# Minibinder variants against a type I restriction enzyme R protein domain

The target is the type I restriction enzyme R protein N-terminal domain-containing protein from the Terrabacteria group.

Target sequence: MYYADMAVHGKDKHLQLLVEVKNKRSASKIWAAKMRRNMYAHGLLPEAPFFLLALPDKFYLWKDIGLSTDLIEPDYEINPEPFLKPYYPKAYTPNYEISSEGFELIVSAWLHQILTIPSVDLLPPNMDWLVSSGLFDAIHHGHLKLEELV

Starting binder: SRRRRDDPLAAAFSSGKLFVDVDLLLEAQRRQRAAFGGDRRGFFASTERMLRRLFERLEARFRRGRVPTEAEKREELEAALEEVLREHAAAQ

Computed backbone of the complex, before any changes:
Amino acid sequence: MYYADMAVHGKDKHLQLLVEVKNKRSASKIWAAKMRRNMYAHGLLPEAPFFLLALPDKFYLWKDIGLSTDLIEPDYEINPEPFLKPYYPKAYTPNYEISSEGFELIVSAWLHQILTIPSVDLLPPNMDWLVSSGLFDAIHHGHLKLEELV
Amino acid sequence: SRRRRDDPLAAAFSSGKLFVDVDLLLEAQRRQRAAFGGDRRGFFASTERMLRRLFERLEARFRRGRVPTEAEKREELEAALEEVLREHAAAQ
Repeated sequence: MYYADMAVHGKDKHLQLLVEVKNKRSASKIWAAKMRRNMYAHGLLPEAPFFLLALPDKFYLWKDIGLSTDLIEPDYEINPEPFLKPYYPKAYTPNYEISSEGFELIVSAWLHQILTIPSVDLLPPNMDWLVSSGLFDAIHHGHLKLEELV
Repeated sequence: SRRRRDDPLAAAFSSGKLFVDVDLLLEAQRRQRAAFGGDRRGFFASTERMLRRLFERLEARFRRGRVPTEAEKREELEAALEEVLREHAAAQ
């Protein structure tokens, strides 16, 4: 049985987003595509309109790919560092290595902020991709579940 | 949507002033792990509730006055954590 690290259901209670978190840097779009394909080929993942691979230096987002096991590159490639930075220790140094557990907490905390933010108008420009992709409307006022088995 | 760039709440979200850093969250999570033992599903469900309550409390504090200080953020995190731990203990 395979599971996603996080799942988000919209306010209509339908599954909208699956999130996989990896504490890996410098992953290419093709690596990301292979990782996603491997998850769908080996897991019993449900269909969701959005799939997010969250890495410390890159978010890769797929939209409307169903349950495809094809090698499909992400629709969006985002630099998450500007909006994840506030969660990192204030005295961050080049030698700091966040644990996988810590990075997953950062992503989950950030997602909770997005789900509960009072208005789309409060999103900073570095999160415009949430609106343009349709992800914000899909998940806003929704519910986040951690380590969800499907 | 009005005055996105001039709204004090928007500025607080965009600057990260309503966030706590990961060290505080990890400390809270260590206490949750101790309370939940091997109950993995309960631990993750408790983490979900704690995070939601934390951000609701920080937003409410901001709406009542000003951006929370770091001490106030710690206070709200502790309050949210104690709530979920108390609920767990009551369910045992």

Nothing here is measured in a lab: every structure and every outcome is a computed prediction.

## Trial 1: L26V/R40E

Variant L26V/R40E, modelled against the target, shows a large loss in affinity relative to the starting design, which remains the incumbent. Binder L26, on helix 2, lies against target E101, G102 and L105. Binder R40, on helix 3, forms a salt bridge with target E147 and a hydrogen bond with Y3. Valine has less reach and glutamate reverses the charge, so either could be responsible, but the variant cannot be placed reliably on the target.

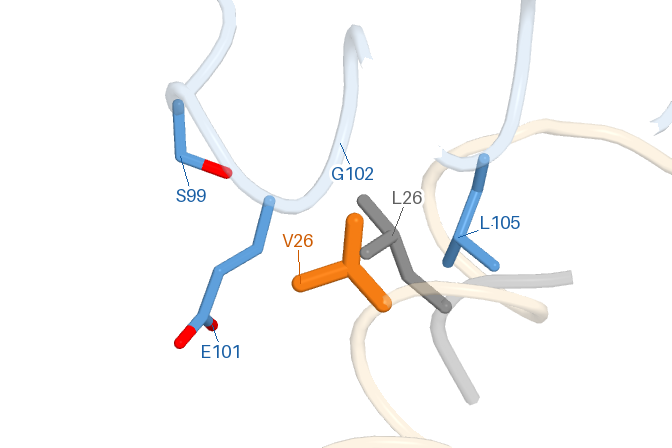
L26V beside target E101, G102 and L105, with the old side chain gray, the new one orange and target residues blue. Each close-up shows one of several predicted models, with close polar atoms joined by dashes; the discussion ignores those that don't recur across predictions.

## Trial 2: F13M/F55Y

Consider F13M/F55Y, which is predicted to worsen binding greatly. The binder's two rings converge on target Q113, with F13 on helix 1 also touching I117, and F55 on helix 3 covering A109 and H112. Losing a rigid ring or burying a hydroxyl might disturb this cluster, though no trustworthy pose emerges to separate the two.

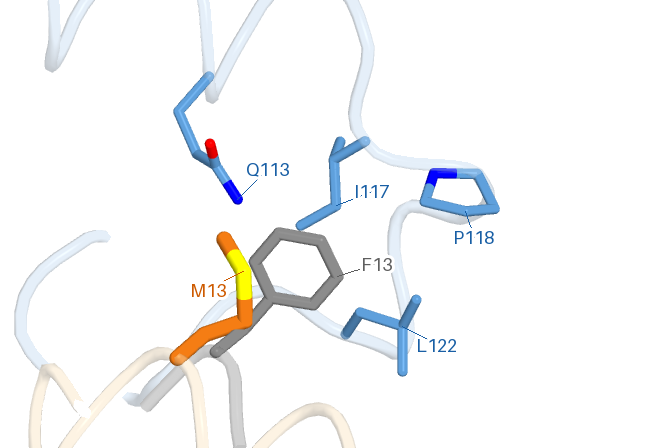
F13M with target Q113, I117, P118 and L122.

## Trial 3: F19M/E48R

Under F19M/E48R, predicted binding is far worse. Binder F19, in the loop after helix 1, rests on target P86, Y87 and Q113. Binder E48, on helix 3, lies along target K145 and hydrogen-bonds to the L146 backbone. An arginine beside that lysine could be repelled, but the variant's placement is uncertain and neither mutation is isolated.

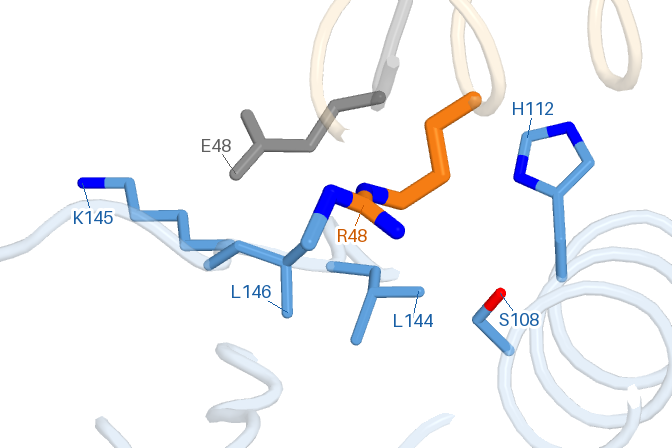
E48R with target H112, L144, K145 and L146.

## Trial 4: F19S

If F19S is tested, it is expected to come out ahead of the incumbent. The binder's new serine gives up target Q113, keeps P86 and Y87, and adds a hydrogen bond to the P86 backbone. A small polar residue seems to suit this spot better than a ring. Elsewhere, binder R41 gains a hydrogen bond to the target L146 backbone, while binder D23 leaves target P89. F19S is carried forward.

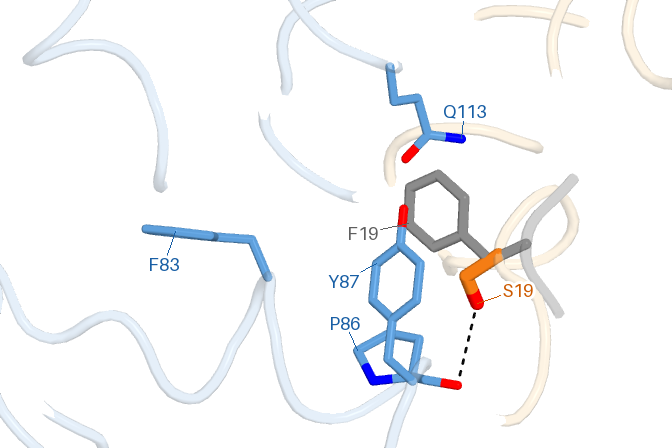
F19S with target F83, P86, Y87 and Q113.

## Trial 5: R4E/A10F

In this model, R4E/A10F appears to leave the binder far worse at binding the target. Binder R4, in the N-terminal loop, touches target D121 and hydrogen-bonds to the L123 backbone, while A10 on helix 1 sits against target L122. Glutamate could repel D121, and phenylalanine could be too large for the alanine's space. Without a dependable pose, both remain conjecture.

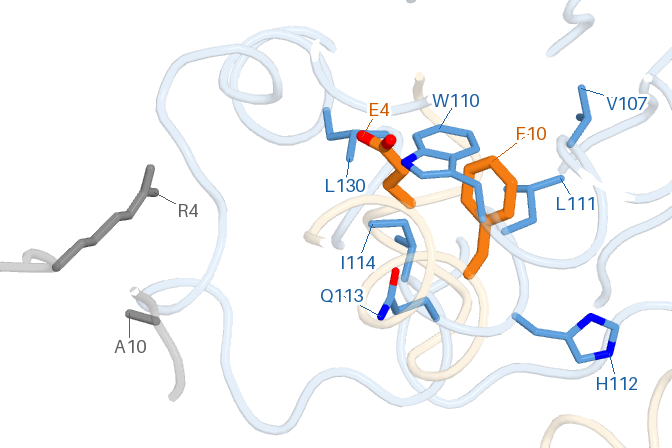
R4E/A10F laid onto the earlier design's pose, with target residues including W110, L111, Q113 and I114.

## Trial 6: D21S/A45R

Variant D21S/A45R shows a gain in computed affinity. On binder helix 3, A45 has no lasting contact, whereas R45 forms a salt bridge with target E148 and hydrogen-bonds to the L146 backbone, which binder R41 releases. In the binder loop, D21 rests on target P89, while S21 only grazes Y87 and P89.

The arginine's bonds plausibly outweigh its closeness to the positive target K145, but the gain belongs to the pair. Both mutations join the incumbent.

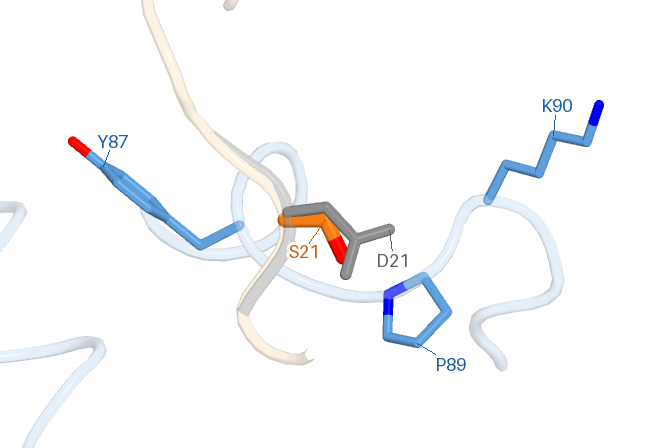
D21S with target Y87, P89 and K90.

## Trial 7: L26Q/L51S

Consider L26Q/L51S, which sharply worsens modelled binding. Binder Q26 merely brushes the target surface around G102 and L105 where leucine sits snugly. On helix 3, binder L51 covers target S108, A109 and H112, but serine reaches only H112. Binder R45 also loses its bonds to target L146 and E148. Replacing both leucines with polar residues probably removes too much hydrophobic packing from this target helix.

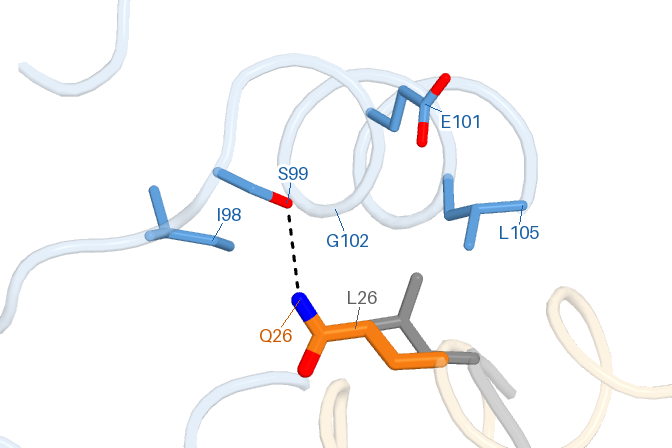
L26Q with target I98, S99, E101, G102 and L105.

## Trial 8: R40A

Under R40A, binding is predicted to be much worse. The salt bridge to target E147 disappears and the binder shifts, leaving A40 against target P118. Binder F13 loses target P124, binder Q29 loses L105, and binder R45 loses its hydrogen bond to L146. Such widespread changes from one mutation suggest that the salt bridge helps hold the whole binder in register.

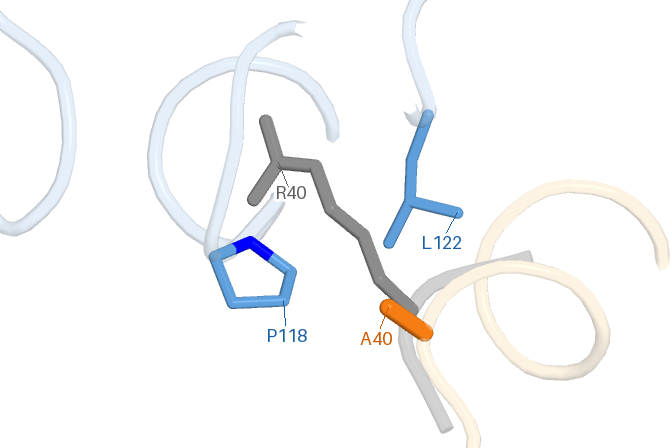
R40A with target P118 and L122, the old binder laid onto the new pose.

## Trial 9: F13Y

If F13Y is tested, the prediction is that it comes out ahead of the incumbent. Binder Y13 keeps the ring's contacts with target Q113, I117 and P124, and exchanges M127 for L122. Binder S14 loosens from target P124, and binder E48 loses a backbone hydrogen bond with target H112. Tyrosine may fit the patch better, though its hydroxyl has no evident partner and the contacts do not fully explain the gain. F13Y is kept.

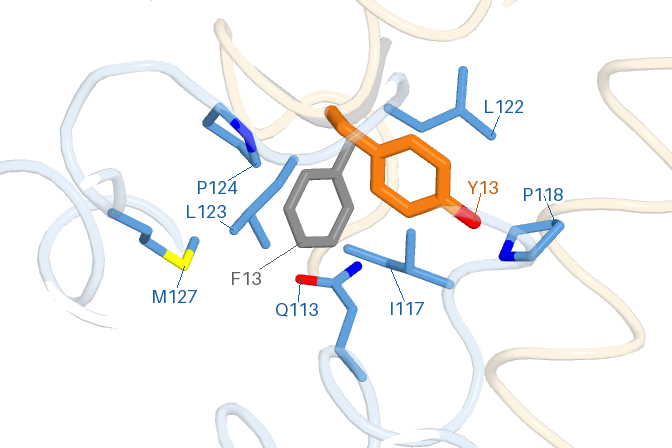
F13Y with target Q113, I117, L122, P124 and M127.

## Trial 10: E70D

In this model, E70D appears to leave the binder about as good at binding as before. On binder helix 4, E70 leans on target K90, and the shorter aspartate forms a salt bridge with it. Ion pairs often gain little once the cost of shedding water is paid, which may apply here. The incumbent keeps E70.

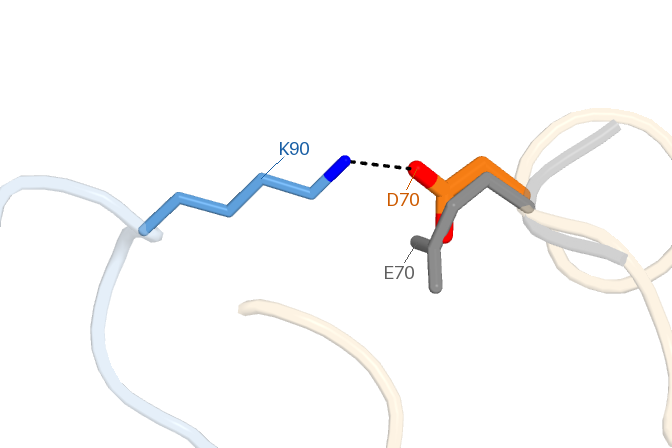
E70D with target K90.

## Trial 11: S14Q

Variant S14Q shows essentially no change in predicted affinity. On binder helix 1, serine skims target P124 and P125, and glutamine settles against both. Binder D23 regains target P89, and binder E48 regains its bond with H112. These extra contacts seem to add little, and the mutation is not retained.

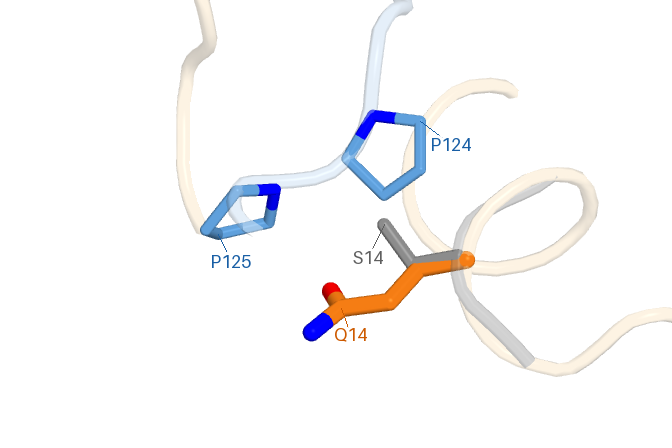
S14Q with target P124 and P125.

## Trial 12: V20L

Consider V20L, which tends to leave modelled binding alone. Both side chains at this binder loop position make only glancing contact with target P86 and Y87, probably explaining the tie. Nearby, binder S19 gains a hydrogen bond to target Q113, binder S14 meets P124, and binder V22 trades P89 for L105. The incumbent stands.

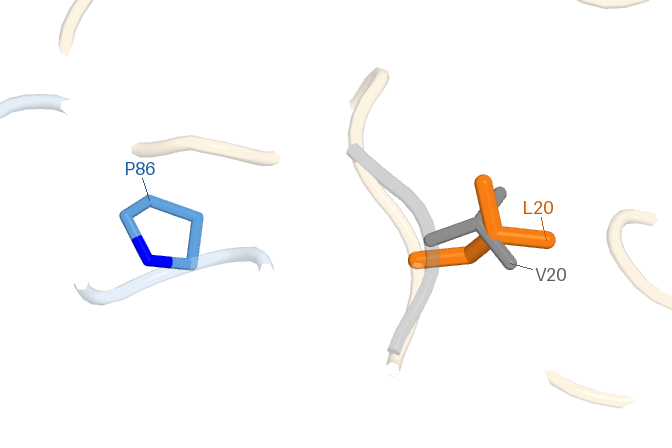
V20L with target P86.

## Trial 13: S14W/E59T

Under S14W/E59T, computed binding is worse. Binder W14 lies on target Q113, I117 and L122, away from the prolines that serine skims. Binder L9 and Y13 both lose L122, and binder L18 loses its backbone hydrogen bond with Q113. On helix 3, binder T59 touches target P118 as glutamate does. The tryptophan may be displacing its neighbours, although a cost from E59T cannot be excluded.

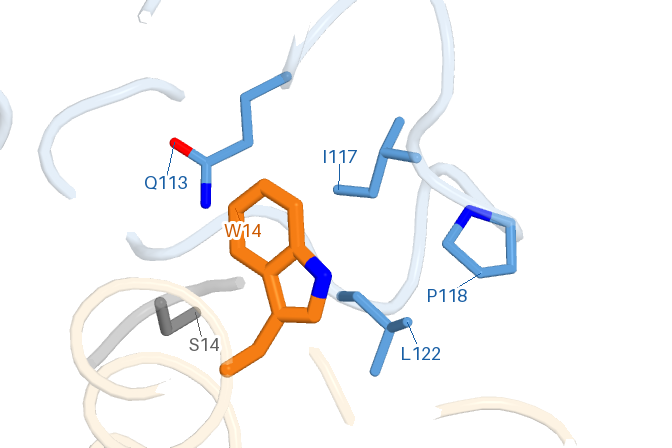
S14W with target Q113, I117, P118 and L122, the old binder laid onto the new pose.

## Trial 14: S19R

If S19R is tested, it is expected to fall far behind the incumbent. Binder R19 touches target P86 and Y87 just as serine does, so the contacts do not account for the loss. Since serine outperforms both phenylalanine and arginine, limited room is a reasonable guess, perhaps compounded here by the positive charge of nearby target K90.

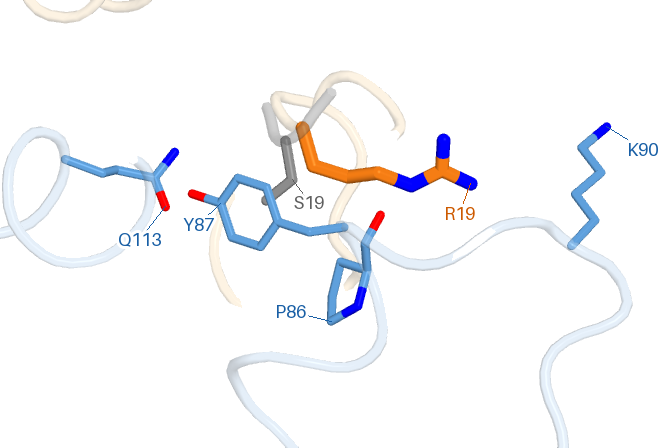
S19R with target P86, Y87, K90 and Q113.

## Trial 15: E48L/R52N

In this model, E48L/R52N appears to leave the binder much worse at binding. Binder L48 still touches target L144 and K145 but cannot make glutamate's hydrogen bond to the L146 backbone. One turn along helix 3, binder R52 hydrogen-bonds to the target G142 backbone, whereas asparagine only just reaches H112. Binder R40 and F44 also lose target E147. Together, the mutations seem to loosen helix 3 from the target's C-terminal strand.

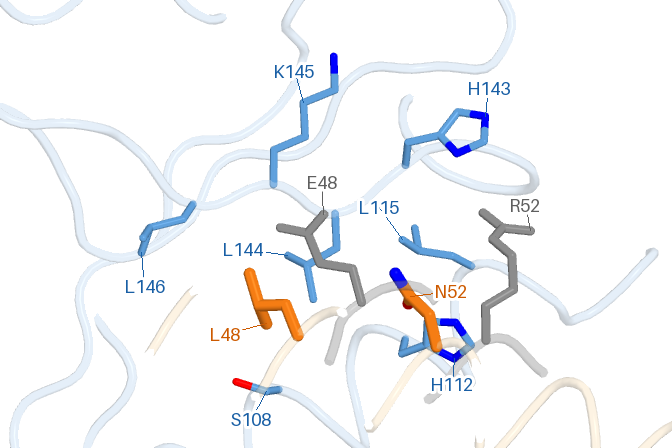
E48L/R52N with target H112, H143, L144, K145 and L146.

## Trial 16: R4E

Variant R4E, modelled against the target, shows no appreciable change in affinity and is not adopted. Binder R4 hardly contacts target D121 in this incumbent, and E4 is equally detached. This points toward A10F as the trouble in trial 5, with the caveat that R4 is more engaged in that earlier background.

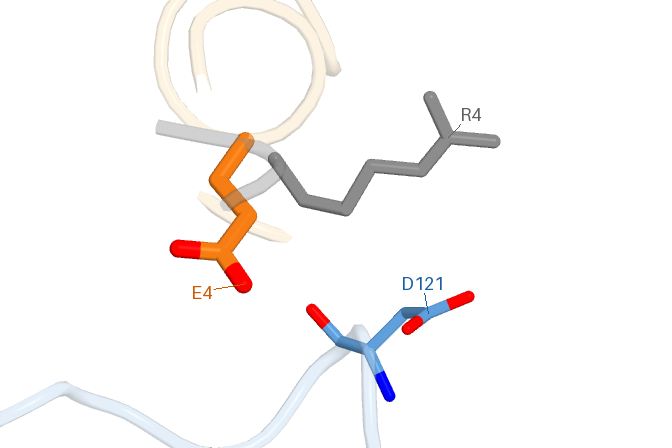
R4E with target D121.

## The final design: F13Y/F19S/D21S/A45R

The best design in the series carries F13Y/F19S/D21S/A45R and is predicted to bind far better than the start, with a confidently modelled interface.

Final binder: SRRRRDDPLAAAYSSGKLSVSVDLLLEAQRRQRAAFGGDRRGFFRSTERMLRRLFERLEARFRRGRVPTEAEKREELEAALEEVLREHAAAQ

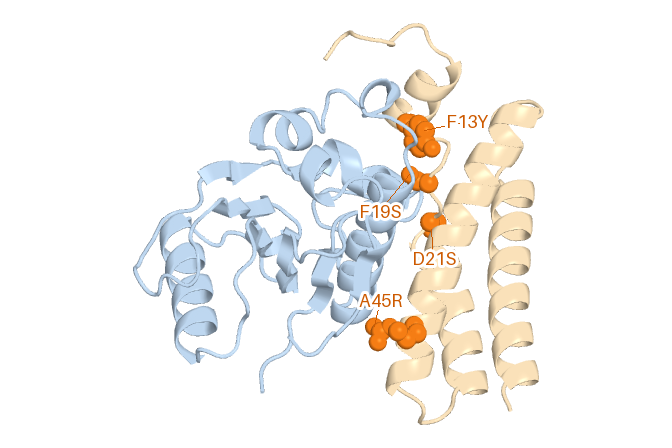
The whole final complex, with the target pale blue, the binder pale orange and the F13Y/F19S/D21S/A45R side chains as orange spheres.

## What this target wants from a binder

The predictions favor hydrophobic cover along the target helix from E101 to T116, supplied by binder V22, L25, L26, L51 and F55, with R33 pairing with target E101. At the adjoining target I117, L122 and P124 patch, they favor tyrosine at binder position 13 and probably a small residue at 10. Beside target P86 and Y87, serine is the best residue tried at binder position 19.

Along the target's C-terminal stretch, they favor long, charged side chains on helix 3. Binder R40 pairs with target E147 and has the clearest individual support. Binder R45 reaches target E148, while binder E48 and R52 hydrogen-bond to the target backbone, though these three are tested only in double mutants.

The predictions argue against removing R40 or putting bulk at binder position 19. The double mutants also caution against large aromatics at 10 and 14, polar replacements for L26 and L51, and giving up the hydrogen bonds of E48 and R52. The single mutations tried at binder positions 4, 14, 20 and 70 make little predicted difference, even where they add a contact.